# Side-chain substitutions in a minibinder against a plant thioesterase domain

The target was a thioesterase domain-containing protein from Mesangiospermae.

Target sequence: MGISADAIARNGEALALSEMSLKFLGPLRSGDRFVVKVRISGSSAARIFFEHAVFKLPNQEPILEAKAIAICLDKNYRPVRIPPELRSKVVQYLRNEGLM

Starting binder sequence: METKYEKIEKMVKKIESSGVKLIGKEGNSFFFEFQKEDDEETKIYLIAVLIATMLSVLRHLLNN

Predicted starting complex, target first:
């Protein structure tokens, strides 16, 4: 499963979903309300790491935990380094969150 | 804030056809109401929601 984000593409580069792992912790039924909390948890030369947590409302029972990896690709679908503009924003985010 | 909400509304169109409805957003917390009855489809809709919220975070970083 791949995802493309055009906003960073100076040379036709895109982000794609490289992998996603899920831990289902509880059920959801029709009418349930829930919150998805998302954060960037790290990065490497070509990859951005995400963590998700999902809680049912109002009592915040855990429903799902997930980890995802986005990878930067060129127009030939080869891994490339994260473009400098995106990398600097990711680094700033990680420093602001105390993860770097 | 209104521009940020408009981007979320476009993502909601995809999610609402998949059985979840976006009802609010605070920072990187996204609030939904689940509208499907099938347990196997529940996992598919949750995956779609995770991907959509991931994209929203990335677009926010790139635009700000």
């Amino acid at each position: 499963m791949g995802i493309s984000a055009d906003a960073i593409a100076r040379n036709g580069e895109a982000l794609a979903l490289s992998e996603m792992s899920l831990k289902f912790l509880g059920p959801l039924r029709s009418g349930d309300r829930f919150v998805v909390k998302v954060r960037i948890s790290g990065s490497s030369a070509a990859r951005i790491f995400f963590e998700h947590a999902v809680f049912k409302l109002p009592n915040q029972e855990p429903i799902l935990e997930a980890k995802a990896i986005a990878i930067c690709l060129d127009k030939n679908y080869r891994p490339v380094r994260i473009p400098p503009e995106l990398r600097s924003k990711v680094v700033q985010y990680l420093r602001n969150e105390g993860l770097m | 804030m209104e521009t940020k909400y408009e981007k979320i509304e476009k993502m909601v169109k995809k999610i609402e056809s998949s059985g979840v409805k976006l009802i609010g957003k605070e920072g990187n917390s996204f609030f939904f109401e689940f509208q499907k009855e099938d347990d196997e489809e529940t996992k598919i809709y949750l995956i779609a929601v995770l991907i959509a919220t991931m994209l929203s975070v990335l677009r926010h970083l790139l635009n700000n």

All structures and effects on binding described here were computed, not measured.

## Mutant 1

With K43R/L50K/L61G, the binder was predicted to hold the target far more loosely than the starting design did. In the binder's second helix, Leu50 had packed against target Met20, His52 and Leu64, whereas Lys50 reached only Leu17. Arg43 lost target Phe24, Gly61 lost Tyr93, and the binder shifted. Placing a charge on a largely nonpolar surface while removing other packing was probably costly, and the starting design was kept.

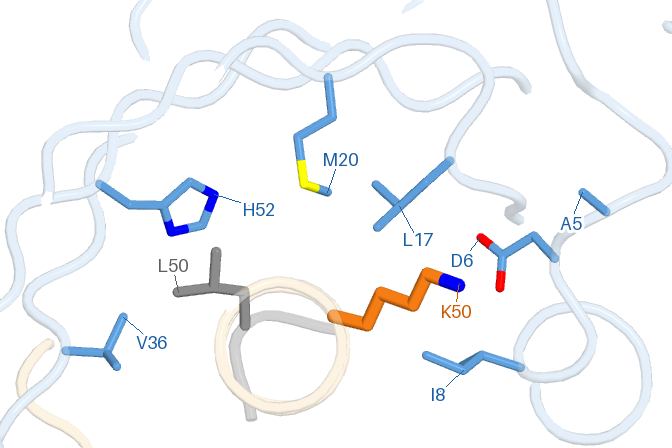
L50K near target Leu17, Met20 and His52, with the old side chain gray, the new one orange and target residues blue. Each close-up shows one of several predicted models, with close polar atoms joined by dashes; the text goes by what most predictions agree on, which may be fewer bonds.

## Mutant 2

The predicted interaction suffered greatly with F30L/F31I/L62E, so the starting design stayed. On the binder's second strand, Leu30 kept its backbone hydrogen bond to target Val36 but stopped packing on Val38, and Ile31 lost Val35. Near the end of the second helix, Glu62 gave up target Ile8 and Leu86, hydrocarbon neighbors that offer a carboxylate little compensation for shedding water.

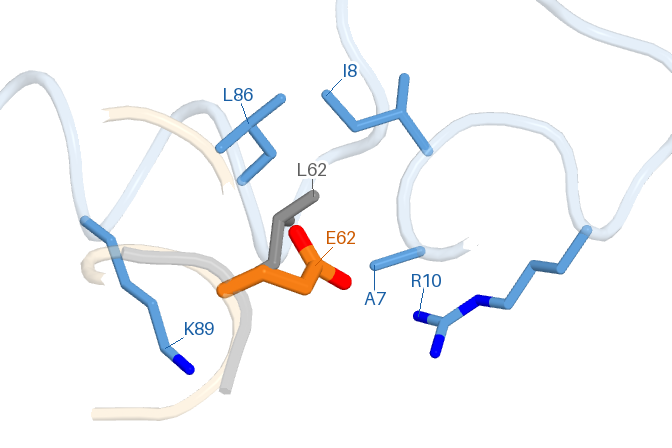
L62E with target Ile8, Leu86 and Lys89.

## Mutant 3

The F30W/K43I/N64W mutant was expected to bind less avidly than the starting design and was set aside. Despite its larger ring, binder Trp30 lost the packing on target Val38. Ile43 still met target Phe24, while the terminal Trp64 found no stable partner. The extra aromatic surface apparently went unused.

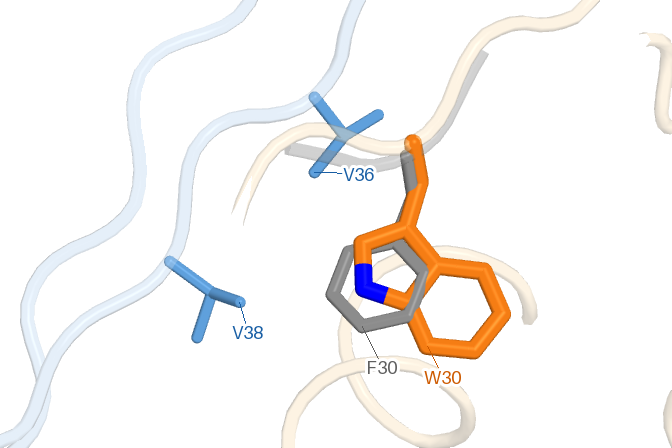
F30W beside target Val36 and Val38.

## Mutant 4

S29A/F32L/E33D probably impaired binding, according to the prediction, and was not retained. All three lay on the binder's second strand. Ala29 remained peripheral, and Leu32 preserved the contacts with target Phe34 and Val36. Asp33, one methylene shorter than glutamate, lost target Gly31 and the salt bridge to Arg33, which may have mattered in this arrangement of the strand.

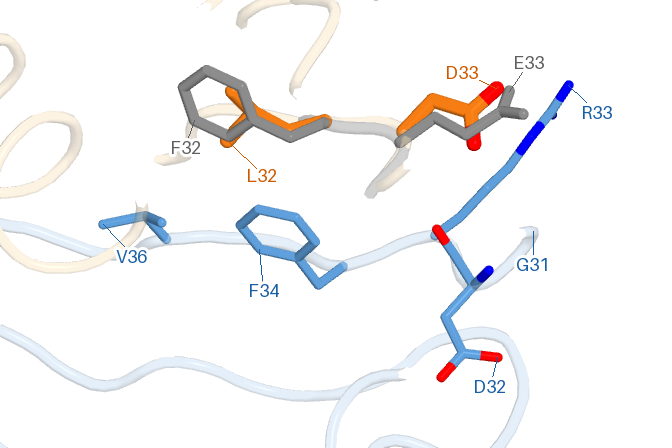
F32L/E33D with target Gly31, Arg33, Phe34 and Val36.

## Mutant 5

Carrying V20Y/N28K/N64E, the binder had a looser predicted grip, leaving the starting design ahead. In the binder's loops, Lys28 gained packing on target Tyr93 and a salt bridge to Glu97, but Tyr20 only grazed Phe34, which valine had packed against. Glu64 formed a backbone-mediated hydrogen bond with target Lys89. Elsewhere, binder Glu33 lost its salt bridge and Leu46 lost target Leu64, perhaps offsetting the gains.

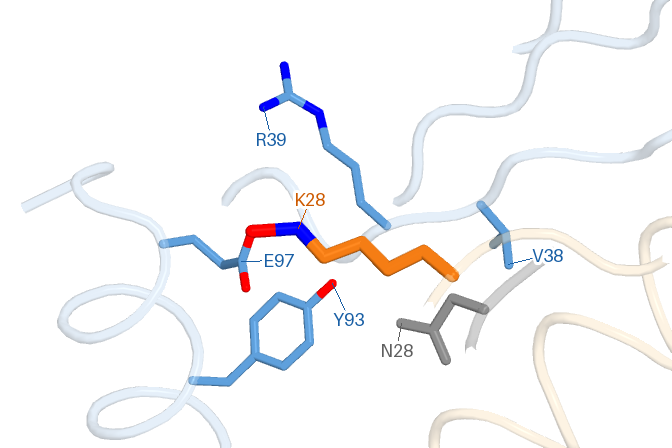
N28K with target Val38, Tyr93 and Glu97.

## Mutant 6

The modelled interaction suffered with L46Y/L58M/N64Q, and the substitutions were dropped. In the second helix, Tyr46 exchanged target Phe34 for Ile63. Flexible Met58 added target Ile48 and Leu86 to the existing contacts with Leu15 and Phe50, and Gln64 formed a backbone-mediated hydrogen bond with Lys89. These contacts did not readily explain the decline.

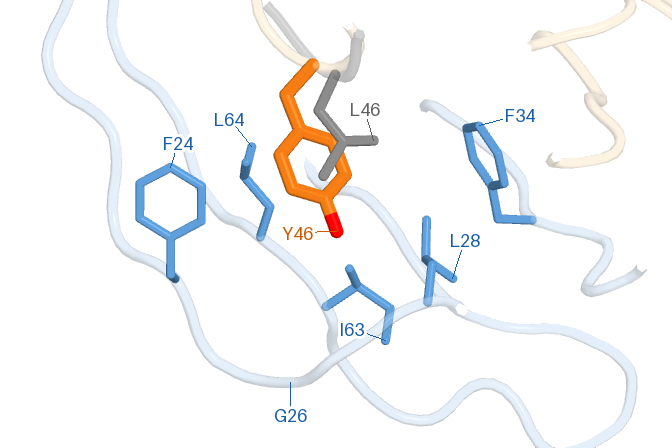
L46Y among target Phe24, Leu28, Phe34, Ile63 and Leu64.

## Mutant 7

The V20I/F30Y/M54L mutant was expected to bind less avidly than the starting design, which was again kept. Binder Ile20 and Tyr30 preserved their predecessors' contacts. In the middle of the second helix, Leu54 held target Phe50 and His52 but lost Leu17. The longer, unbranched methionine may have been better able to span all three.

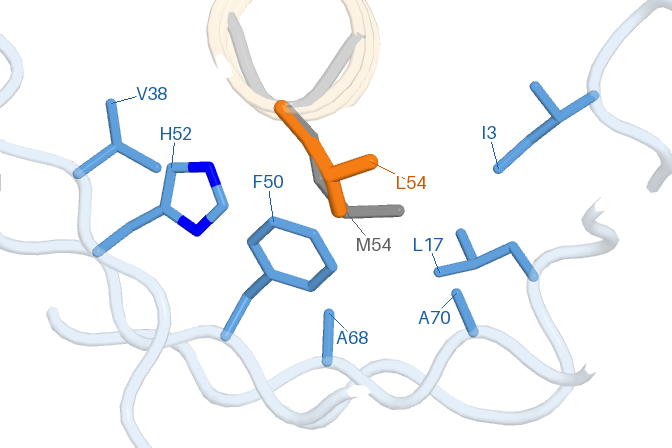
M54L with target Leu17, Phe50 and His52.

## Mutant 8

I47F/L58F/L61I was predicted to impair binding and was not carried forward. Along the second helix, Phe47 moved from target Leu22 to Met20, Phe58 added Ile8 and Leu86, and Ile61 added Ile40 and Lys89. However, binder Ile51 lost target Leu17, and Val57 lost Ile40. The new side chains may have redistributed the packing without improving its fit.

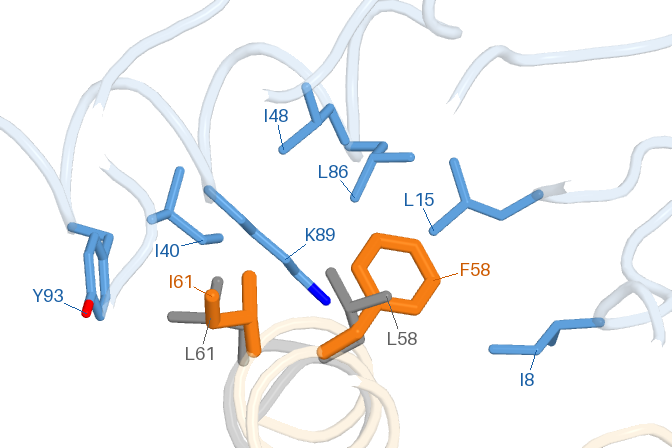
L58F/L61I with target Ile8, Leu15, Ile40, Leu86, Lys89 and Tyr93.

## Mutant 9

With F31I/F32A/E37Y, the binder was predicted to attach more loosely, so the starting design remained the best design so far. Ile31 kept target Val35 and Leu57, but Ala32, reduced to a methyl group, no longer packed on Val36. Tyr37, in a binder loop, made no lasting contact. Removing the ring may also have unsettled nearby residues, since binder Val20, Ile23 and Glu33 all lost interactions.

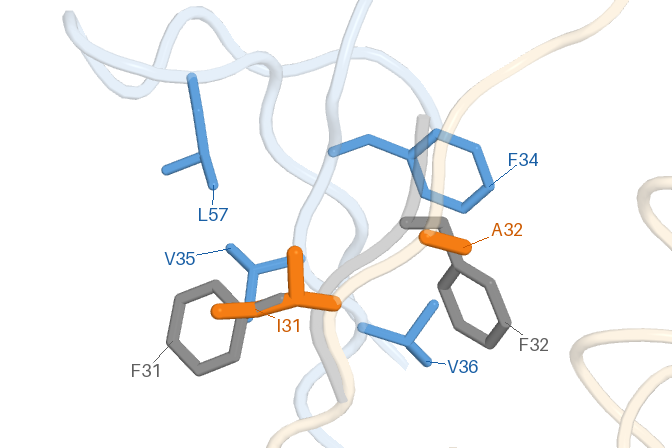
F31I/F32A with target Phe34, Val35, Val36 and Leu57.

## Mutant 10

The computed interaction suffered with F32Y/V49I/L62Y, and the starting design stood. Binder Tyr32 reproduced the contacts of phenylalanine, and Ile49 packed on target Phe34, which valine had only brushed. Tyr62 kept target Ile8 and Leu86 and added hydrogen bonds with Ile8 and Lys89. Binder Glu33 lost target Gly31, but the contacts offered no clear explanation.

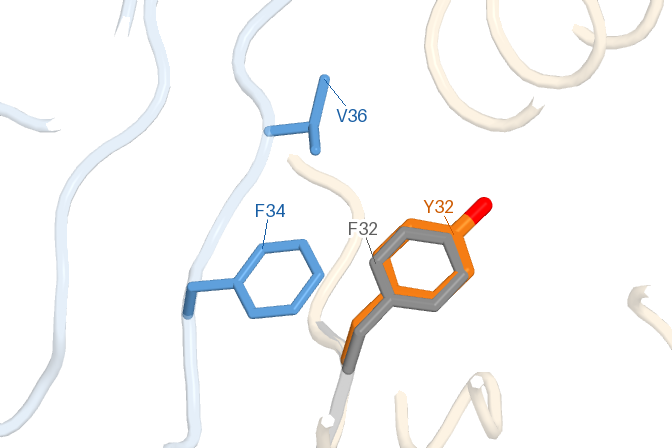
F32Y beside target Phe34 and Val36.

## Mutant 11

The F32Y/T42I/I47K mutant was expected to bind more avidly than the starting design and became the best design so far. Tyr32 again preserved its strand contacts. Early in the second helix, Ile42 packed on target Leu28, which the more polar threonine had scarcely reached. Lys47 lost target Leu22, but binder Leu50 picked it up, and Thr53 gained Val38. Added nonpolar packing was a plausible cause, although no substitution was tested alone.

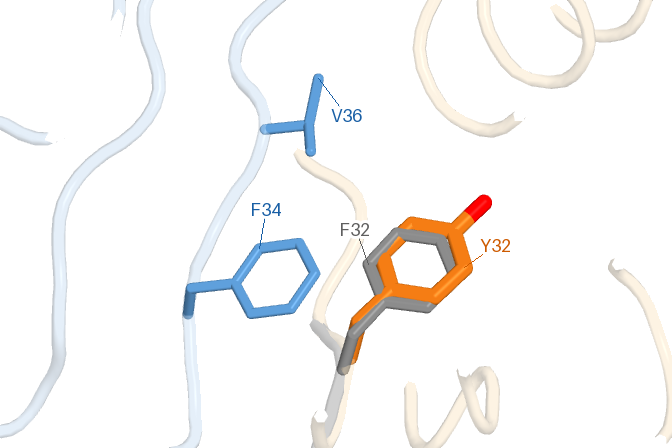
F32Y with target Phe34 and Val36.

## Mutant 12

Added to mutant 11, N28K/E33I/L61F was predicted to improve binding, giving a new best design so far. Leu61 had packed only on target Tyr93, whereas the broad ring of Phe61 also met Ile40, Leu86, Val90 and Lys89. Lys28 left its backbone pairing with target Val38 to pack on Tyr93, Leu94 and Asn96, forming hydrogen bonds with the first two. Ile33 traded the salt bridge with target Arg33 for nonpolar contact with Leu57.

The binder also shifted, and its strand pairing slid by two residues. Binder Phe30 now paired with target Val38, Tyr32 with Val36, Phe34 with Phe34, and Lys36 with Gly31 and Asp32. In the first helix, Tyr5 and Ile8 reached target Ile3. Because N28K had also appeared in the unsuccessful mutant 5, the gain was best attributed to the combination and its new arrangement.

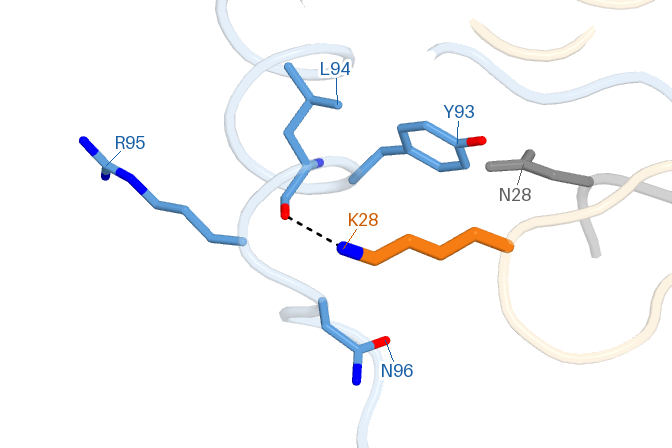
N28K near target Tyr93, Leu94 and Asn96, with the earlier binder superimposed on the new pose.

## Mutant 13

With Q35S/L46Q/L50Y, the binder was predicted to hold the target far more loosely than mutant 12, which was kept. The shorter Ser35 lost a hydrogen bond to the backbone of target Gly31. Polar Gln46 left target Phe24 and Leu64 for Met20, while Tyr50 left Met20, His52 and Leu64 for Gly2 and Leu17. The binder moved, suggesting that the two leucines had helped seat its helix.

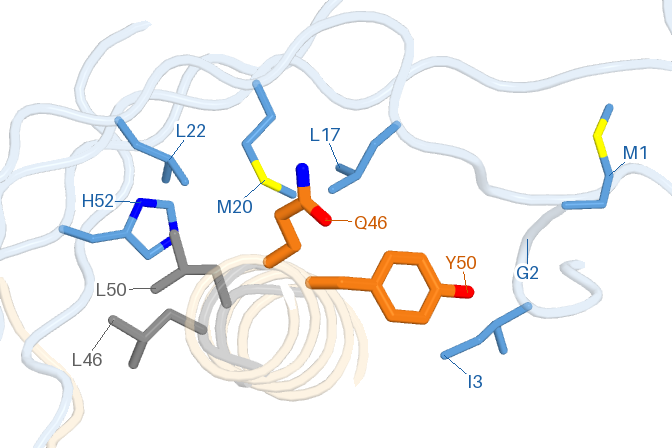
L46Q/L50Y with target Gly2, Leu17, Met20 and His52.

## Mutant 14

The predicted interaction suffered greatly with F34M/V49W/L62F, leaving mutant 12 in place. Binder Met34 preserved the strand contacts, but Trp49 lost target Phe34 and Phe62 lost Ile8. The salt bridge from binder Arg59 to target Asp6 also disappeared. Both rings may have fitted poorly where smaller aliphatic side chains had sat.

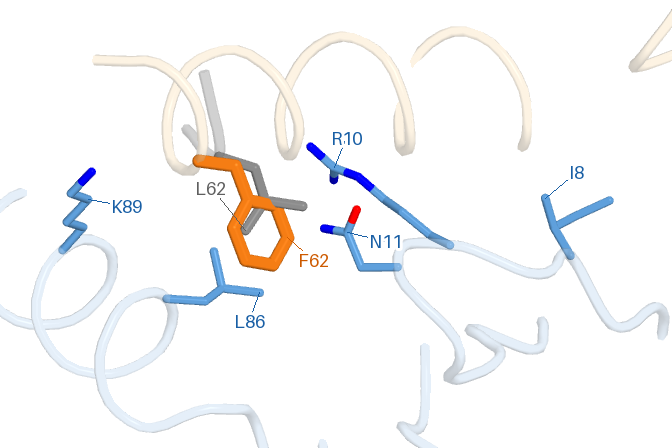
L62F with target Ile8, Leu86 and Lys89.

## Mutant 15

The K36V/K43N/F61Q mutant was expected to bind far less avidly than mutant 12 and was discarded. Binder Val36 kept its backbone pairing and touched more target residues, but Asn43 lost target Phe24, and Gln61 retained only Leu86. The binder shifted, and its first helix left target Ile3. Replacing a well-packed ring with a polar amide probably contributed.

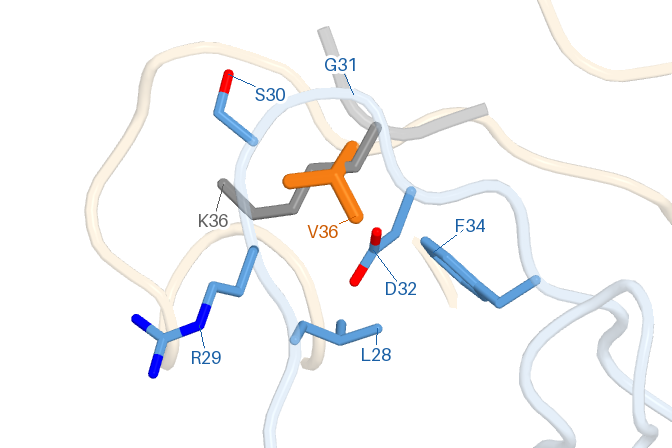
K36V with target Leu28, Arg29, Ser30, Gly31, Asp32 and Phe34.

## Mutant 16

I8F/D38R/L50H was predicted to impair binding severely and was not retained. Binder Phe8 lost target Ile3, while Arg38 stayed at the margin near Ser30. His50 abandoned target Met20, His52 and Leu64 for Leu17, and neighboring binder Met54 lost Leu17 and His52. Like lysine and tyrosine, histidine seemed unable to fill the place of the compact, nonpolar leucine.

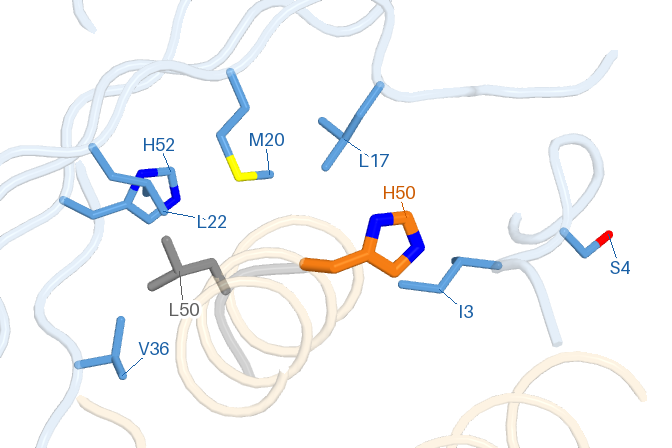
L50H with target Leu17, Met20 and His52.

## What the predictions favored

Mutant 12 was the best design overall, combining N28K/F32Y/E33I/T42I/I47K/L61F. Its interface was modelled with confidence, and its predicted binding was far better than that of the starting design.

Final binder sequence: METKYEKIEKMVKKIESSGVKLIGKEGKSFFYIFQKEDDEEIKIYLKAVLIATMLSVLRHFLNN

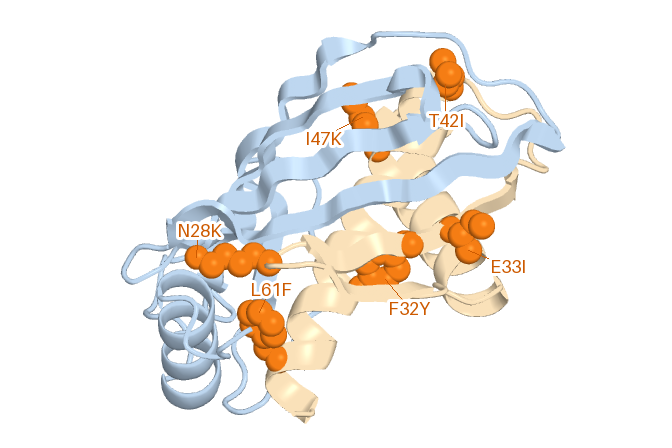
The final complex, with the target pale blue, the binder pale orange and side chains that differ from the start as orange spheres.

The predictions favored a binder strand paired with the target from Gly31 to Val38, beside a helix presenting a mostly nonpolar face. The strand carried aromatic residues at positions 30, 31, 32 and 34, Ile33 against target Leu57, and Gln35 hydrogen-bonded to Gly31. Just before it, Lys28 supplied packing and hydrogen bonds around target Tyr93 and Leu94.

Along the helix, the favored side chains were aliphatic Ile42 against target Leu28, Leu46 against Phe24 and Leu64, Val49 against Phe34, and Leu50 against Met20, His52 and Leu64. Further on, flexible Met54 spanned target Leu17, Phe50 and His52, while Leu58 and Leu62 covered Ile8 and Leu86. Position 61 suited a broad ring among target Ile40, Leu86, Val90 and Tyr93.

Because substitutions came in groups, the warnings were inferences from recurring patterns. Every mutant that replaced Leu50 had far poorer predicted binding, as did those with glycine or glutamine at position 61. Those that replaced Lys43, Leu46, Val49, Leu58 or Leu62 also all fell behind. The predictions thus argued against putting polar groups on the helix's main packing sites, or enlarging its leucines simply to reach more of the target.